# Minibinder replacements against an Erysipelotrichaceae protein-tyrosine-phosphatase

The target is a protein-tyrosine-phosphatase from Erysipelotrichaceae, possibly a single domain of it.

Target sequence: MKKNICFVCHGNICRSPMAEYVFKEMVKKAGLDGYTIVSRATSSEEIGNDMHPGTKRILKAKEIPFARHQATRLMASDVQVYDYFVCMDDANVKNTKRMLNLQDNRVFKLLDITPLKRSIADPWYTGDYETTYTDVNIGCKALLQKLKEEKNTEI

Starting minibinder sequence: QSLIEQYFEVFKKYKPLLSILKALKEILFYSTGLSEEERKEIIAIIKKLPEILTEIDFEMDDLAKKIMEEAQKKNNQ

Predicted structure:
């Protein structure tokens, strides 16, 4: 069964679009298809804006292809579209649950599925896009494994 | 006051605060002359504004939901 994946952060210009493109490339290189992978914001602050230049620089440096991005806010109807809402920090989780009226395990922090069990810092404030990429990459590897295991149990 | 008018009144609170947030971010991003103390002061303000904007976003979300529910009742009658 296909899974529709929605990465979520506050503004949808740094962490969540980074995760979107990192994960798209991972899934492609794993030879998997049929997954829909997007990213969204919890806030209206950046609606319509492209990825932050720092996000683009790290994706280019890691040779991860990406397209023109338009920051987009979660809508209540997204609960019917996406299976997982993969957040970066605790505020993202709280706000996503509120926006979608969800109380289940479809909303979680990316690193909570890893031994790290912590938030991913916002590089807009830290200036450190390399550390954010490293965290996103670790979490996305764990997410890929999770999806592979789910596919195997459905067969 | 209609739900649409209420939505507009809430949006009027949002727009100036967002403009302030964007201006402060531009000052922080493009400035070369700020002291460490001035940078800390700006960052402290920038951290507070998103919380306020988030709650206003939720207020607009609630009003939009009520507007859509009211329209749905009219269509069902």
């Amino acid at each position: 069964m296909k899974k529709n994946i929605c990465f979520v952060c506050h503004g949808n210009i740094c962490r969540s679009p980074m995760a979107e493109y990192v994960f798209k490339e991972m899934v492609k290189k794993a030879g998997l298809d049929g997954y829909t992978i997007v990213s969204r914001a919890t806030s209206s602050e950046e609606i319509g804006n492209d990825m932050h230049p720092g996000t683009k620089r790290i994706l280019k440096a890691k040779e991860i292809p990406f397209a023109r991005h338009q920051a987009t806010r979660l809508m209540a109807s997204d609960v019917q579209v996406y299976d997982y809402f993969v957040c970066m920090d605790d505020a993202n989780v709280k706000n996503t649950k509120r926006m979608l009226n969800l109380q289940d395990n479809r909303v979680f922090k990316l690193l909570d599925i890893t031994p790290l069990k912590r938030s991913i810092a916002d590089p807009w404030y830290t200036g450190d896009y390399e550390t954010t990429y490293t965290d996103v990459n670790i979490g996305c590897k764990a997410l890929l494994q999770k999806l592979k295991e789910e596919k195997n149990t459905e067969i | 006051q209609s739900l649409i008018e209420q939505y507009f009144e809430v949006f009027k609170k949002y727009k100036p605060l967002l403009s302030i947030l964007k201006a402060l971010k531009e000052i922080l991003f493009y400035s070369t002359g700020l002291s460490e103390e001035e940078r800390k002061e700006i960052i402290a303000i920038i951290k507070k504004l998103p919380e306020i904007l988030t709650e206003i976003d939720f207020e607009m979300d609630d009003l939009a939901k009520k507007i859509m529910e009211e329209a749905q009742k009219k269509n069902n009658q």

All structures and binding outcomes here are computed predictions, with no measurements behind them.

(1) The mutant F58Q replaces binder Phe58, whose ring on helix 2 rests against target Asn95, Arg98 and Met99. F58Q is annotated as strongly affinity-reducing in the prediction, and the starting design remains the incumbent, the best design so far. The mutant cannot be placed reliably on the target. Glutamine probably lacks the broad nonpolar face needed to cover this helical patch.

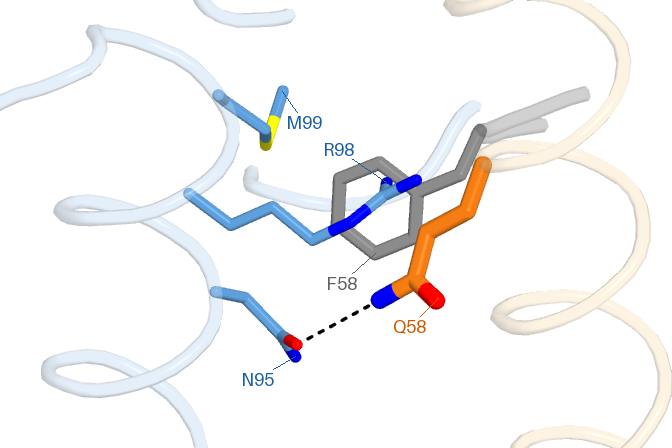
F58Q, with the old side chain in gray, the new one in orange, and target Asn95, Arg98 and Met99 in blue. Throughout, dashed lines are the polar contacts of just the one model drawn; the discussion ignores those that don't recur across predictions.

(2) D57Y replaces a helix 2 aspartate that hydrogen-bonds to the backbone and side chain of target Ser44 and lies against target Arg73. The direction of predicted binding is sharply downward, and the incumbent stays. No dependable binding mode emerges. A bulky ring likely fits poorly where a compact carboxylate accepts hydrogen bonds from the loop.

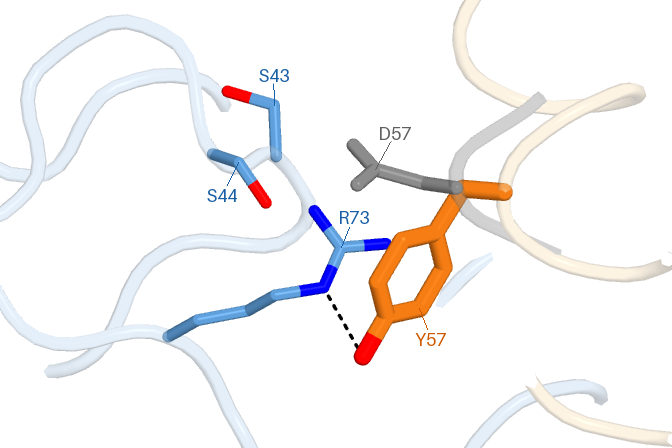
D57Y beside target Ser43, Ser44 and Arg73.

(3) K25N and L53K come together. Binder Lys25 on helix 1 leans on target Trp124, and Leu53 on helix 2 contacts target Glu45. Predicted affinity is greatly diminished versus the incumbent, and neither replacement is kept. The modelled complex is too uncertain to give contacts. Asparagine may be too short to reach the tryptophan, and lysine may disturb the leucine's packing, but the effects cannot be separated.

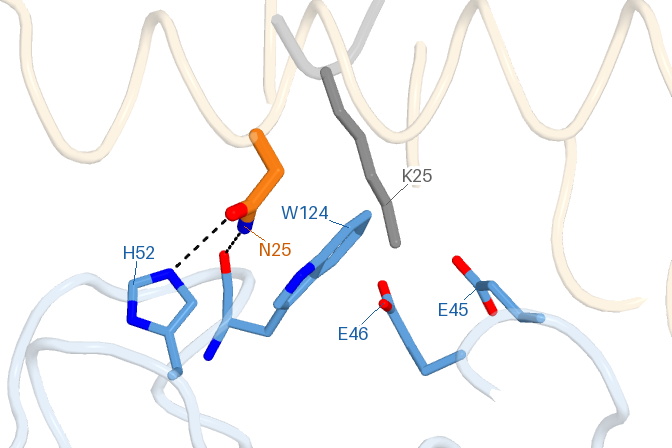
K25N with target Glu45, Glu46, His52 and Trp124.

(4) L21Q changes a helix 1 leucine that only grazes target Glu45. The predicted annotation is affinity-neutral, so Leu21 stays. Binder Gln21 hydrogen-bonds to that glutamate, and binder Pro50 settles against target His10. The new bond may only repay the cost of taking polar groups out of water.

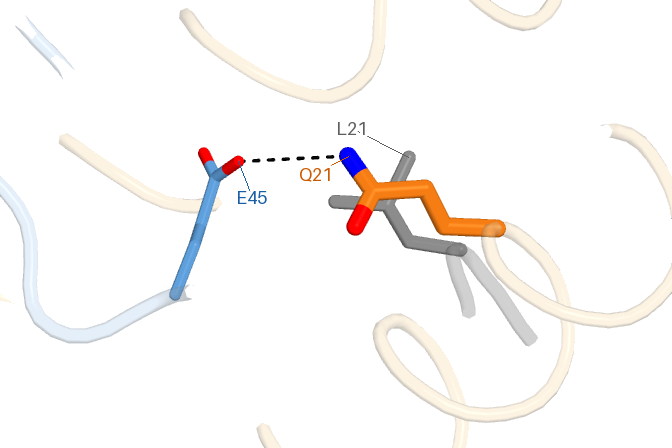
L21Q next to target Glu45.

(5) K25L alone replaces the binder lysine lying against target Trp124. Predicted binding moves downward, and Lys25 is kept. The mutant has no trustworthy docked arrangement. Leucine preserves hydrocarbon surface, so the lysine's reach or its charge, near an acidic target loop, may be what is missed.

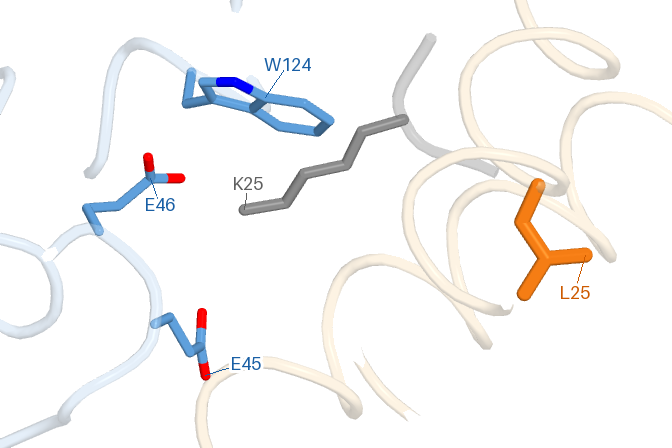
K25L laid onto the earlier design's pose, with target Glu45, Glu46 and Trp124.

(6) P50E replaces a helix 2 proline in marginal contact with target His10, Glu45 and Tyr125. Predicted affinity improves, and this mutant becomes the incumbent. Binder Glu50 lies against His10 and hydrogen-bonds to Tyr125, although it sits near the like charge of Glu45. Binder Ile43 also meets target Tyr125, while binder Tyr14 leaves target Ser44. The added contacts, perhaps helped by a more regular helix without proline, appear to outweigh the repulsion.

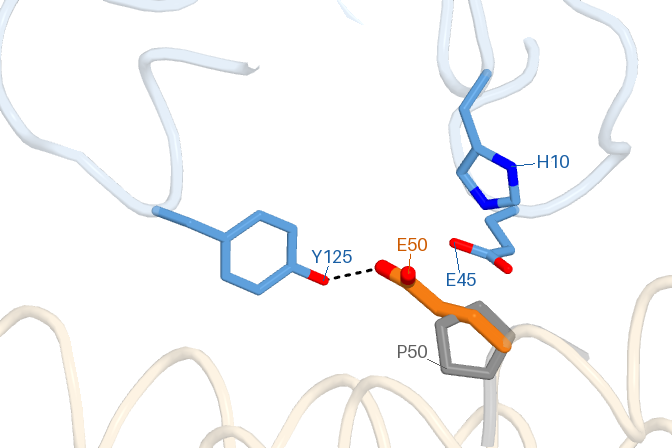
P50E among target His10, Glu45 and Tyr125.

(7) L21Y and D57W replace binder Leu21, now resting on target Glu45, and binder Asp57, the partner of target Ser44 and Arg73. The pair is annotated as strongly affinity-reducing in the prediction and is dropped. No convincing bound structure results. Since an aromatic at position 57 is already damaging alone in mutant 2, tryptophan is the likelier cause, though Tyr21 may contribute.

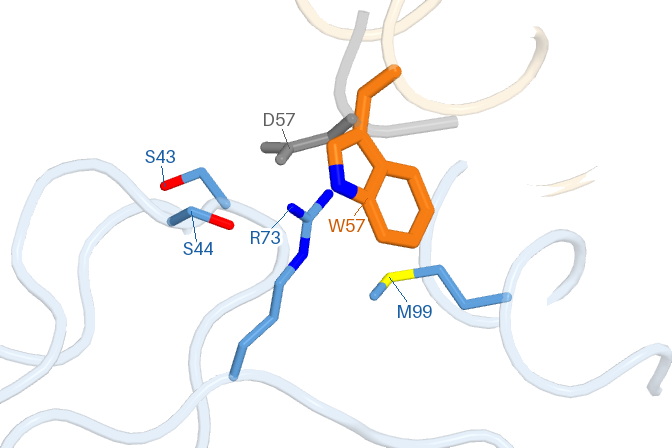
D57W with target Ser43, Ser44, Arg73 and Met99.

(8) D57E lengthens the binder acid that bonds to target Ser44 and touches target Arg73. Predicted binding shows no clear shift, and Asp57 stays. Glu57 preserves the hydrogen bonds, packs against the serine and forms a salt bridge to the arginine. The site seems to accept either length as long as a carboxylate reaches the loop.

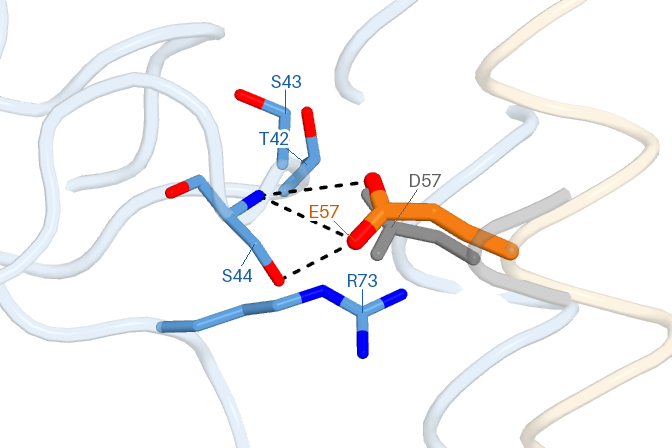
D57E alongside target Thr42, Ser43, Ser44 and Arg73.

(9) K25M replaces binder Lys25, which in this incumbent forms salt bridges with target Glu45 and Glu46 besides touching Trp124. Computed affinity is diminished, and the incumbent stands. Met25 still contacts the tryptophan but cannot pair with the acids, and binder Lys22 picks up a salt bridge to target Glu46. Because the packing survives, the missing positive charge at position 25 is the likely cost.

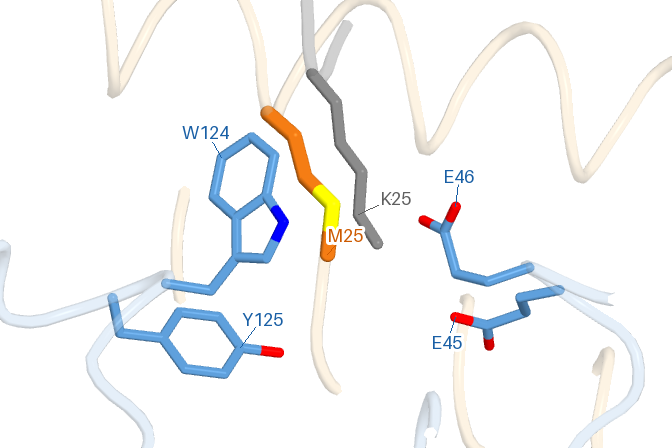
K25M with target Glu45, Glu46, Trp124 and Tyr125.

(10) T54D changes a helix 2 threonine that just brushes target His10 and Asn95. The predicted annotation is affinity-enhancing, and T54D joins P50E in the incumbent. Binder Asp54 hydrogen-bonds to His10, and binder Tyr14 gains a hydrogen bond to the backbone of target Glu45. The benefit plausibly comes from a polar group that engages the target where the short, branched threonine scarcely does.

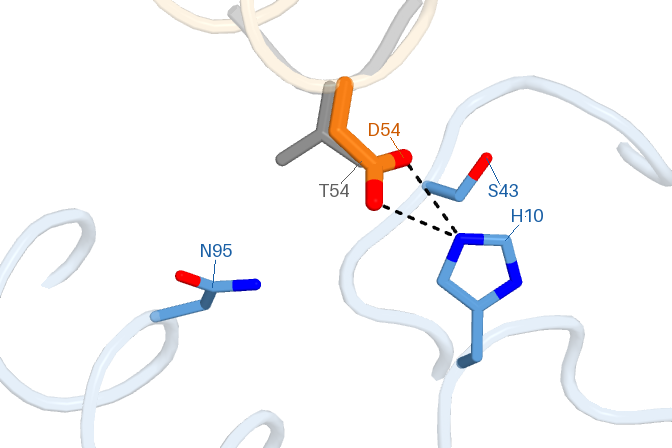
T54D near target His10, Ser43 and Asn95.

(11) L21T and K47R alter binder Leu21, against target Glu45, and binder Lys47 on helix 2, against target Tyr125. Predicted affinity is retained at about the incumbent's level, and neither is adopted. Thr21 makes only faint contact with the glutamate, Arg47 stays on the tyrosine, and binder Tyr14 regains target Ser44. Both positions look tolerant of these changes, unless opposing effects cancel.

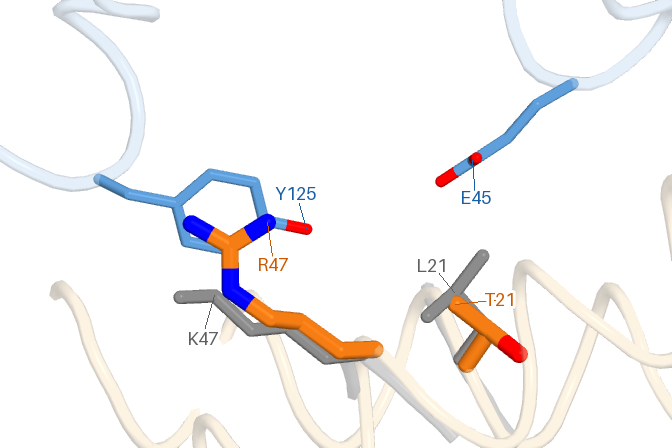
K47R and L21T with target Glu45 and Tyr125.

(12) E55W and F58I both fall on helix 2, where Glu55 forms a salt bridge with target Arg98 and Phe58 covers target Asn95, Arg98 and Met99. Predicted binding heads steeply downward, and the incumbent stays. Trp55 and Ile58 each touch only Arg98, and the salt bridge is gone. Binder Asp54 gains a hydrogen bond to target Asn95, while binder Tyr14 loses its bond to the target backbone. Lost charge pairing, reduced coverage of the patch, or both could be responsible.

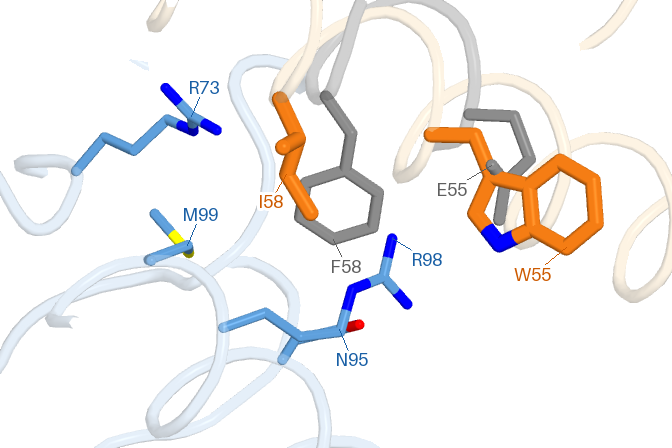
F58I and E55W with target Arg73, Asn95, Arg98 and Met99.

(13) D54Q replaces the binder aspartate that hydrogen-bonds to target His10. It is annotated as affinity-neutral in the prediction, so Asp54 remains. Gln54 instead bonds to the backbone of target Thr42 and lies against target Asn95. One polar contact apparently substitutes for another, which suggests that negative charge is not essential here.

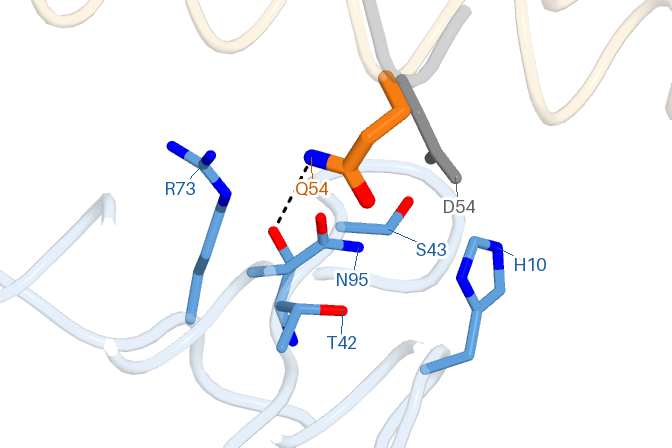
D54Q among target His10, Thr42, Ser43, Arg73 and Asn95.

(14) D57N and F58L change neighbouring binder residues: Asp57, at target Ser44 and Arg73, and Phe58, at target Asn95, Arg98 and Met99. The direction of modelled binding is downward, and both are discarded. Asn57 keeps the serine's side chain and the Arg73 contact but loses the backbone hydrogen bond, and Leu58 no longer reaches Asn95. Binder Asp54 and Tyr14 change contacts as in mutant 12. Each replacement seems only a partial mimic, and their shares of the loss are unknown.

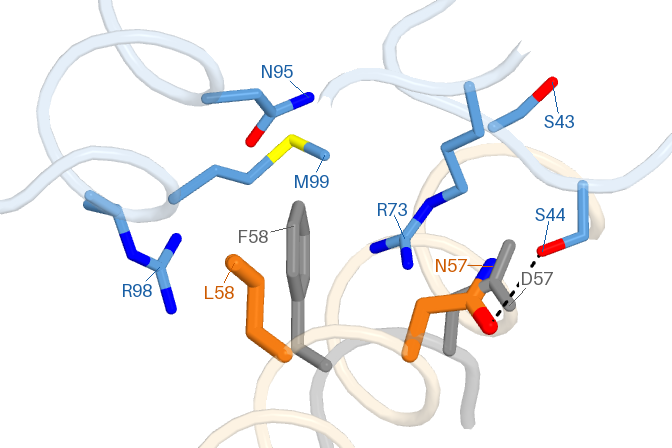
F58L and D57N with target Ser44, Arg73, Asn95, Arg98 and Met99.

(15) L28V and F29E lie on helix 1, where Leu28 touches target Trp124 and Phe29 has no lasting contact with the target. Predicted affinity improves over the incumbent, and both are carried forward. Val28 stays against the tryptophan, while Glu29 both hydrogen-bonds to and nestles against target His52 and Trp124. Binder Tyr14 also returns to target Ser44. The new polar contacts offer a plausible explanation, but neither replacement is tested alone.

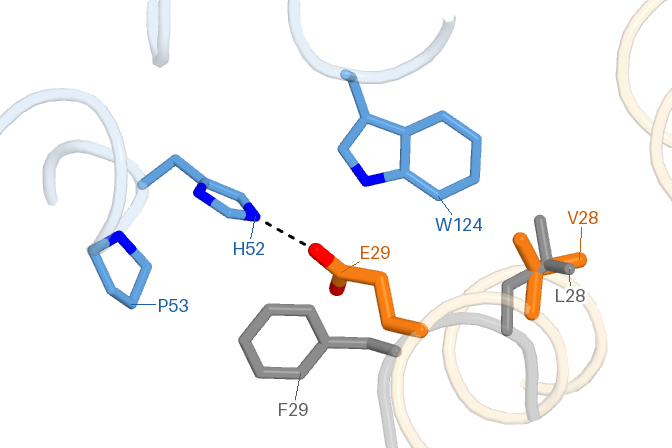
F29E and L28V with target His52, Pro53 and Trp124.

(16) L21R and D57E replace binder Leu21, on target Glu45, and binder Asp57, which bonds to target Ser44 and now forms a salt bridge with target Arg73. The predicted annotation is affinity-reducing, and the incumbent stays. Glu57 keeps the aspartate's contacts, while Arg21 pairs with target Glu45 and hydrogen-bonds to target Tyr125. Binder Lys25 gains a salt bridge to target Glu46, but binder Tyr14 trades its packing and backbone bond for a hydrogen bond to target Ser44. These mostly favorable-looking contacts do not explain the decline. D57E alone is neutral in an earlier background, which points tentatively to Arg21.

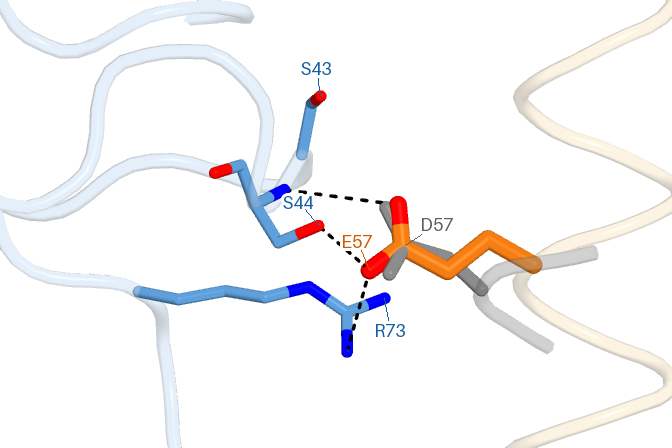
D57E beside target Ser43, Ser44 and Arg73.

The best design overall is mutant 15, which carries L28V, F29E, P50E and T54D. It is predicted to bind far better than the start, through a confidently modelled interface.

Final sequence: QSLIEQYFEVFKKYKPLLSILKALKEIVEYSTGLSEEERKEIIAIIKKLEEILDEIDFEMDDLAKKIMEEAQKKNNQ

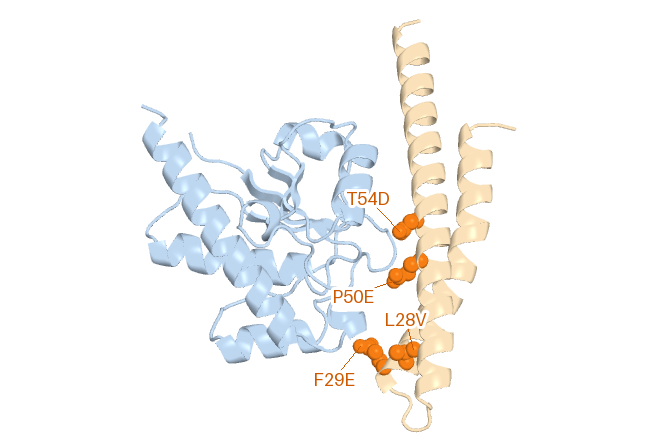
The whole final complex, with the target in pale blue, the binder in pale orange, and side chains that differ from the start as orange spheres.

On binder helix 2, the predictions favor phenylalanine at 58 over target Asn95, Arg98 and Met99, and an acid of either length at 57 for target Ser44 and Arg73. Binder Glu55 and Asp61 flank these with salt bridges to target Arg98 and Arg73, though their separate value is untested. Glutamate is favored over proline at 50, facing target His10 and Tyr125, and position 54 suits a hydrogen-bonding aspartate or glutamine.

On helix 1, the predictions favor lysine at 25, spanning target Trp124 and the acidic loop at Glu45, and the Val28–Glu29 pair beside target His52 and Trp124. Position 21 tolerates modest polar residues, while arginine there is suspect. The changes to avoid are aromatics at 57, smaller or polar substitutes for Phe58, and uncharged residues at 25.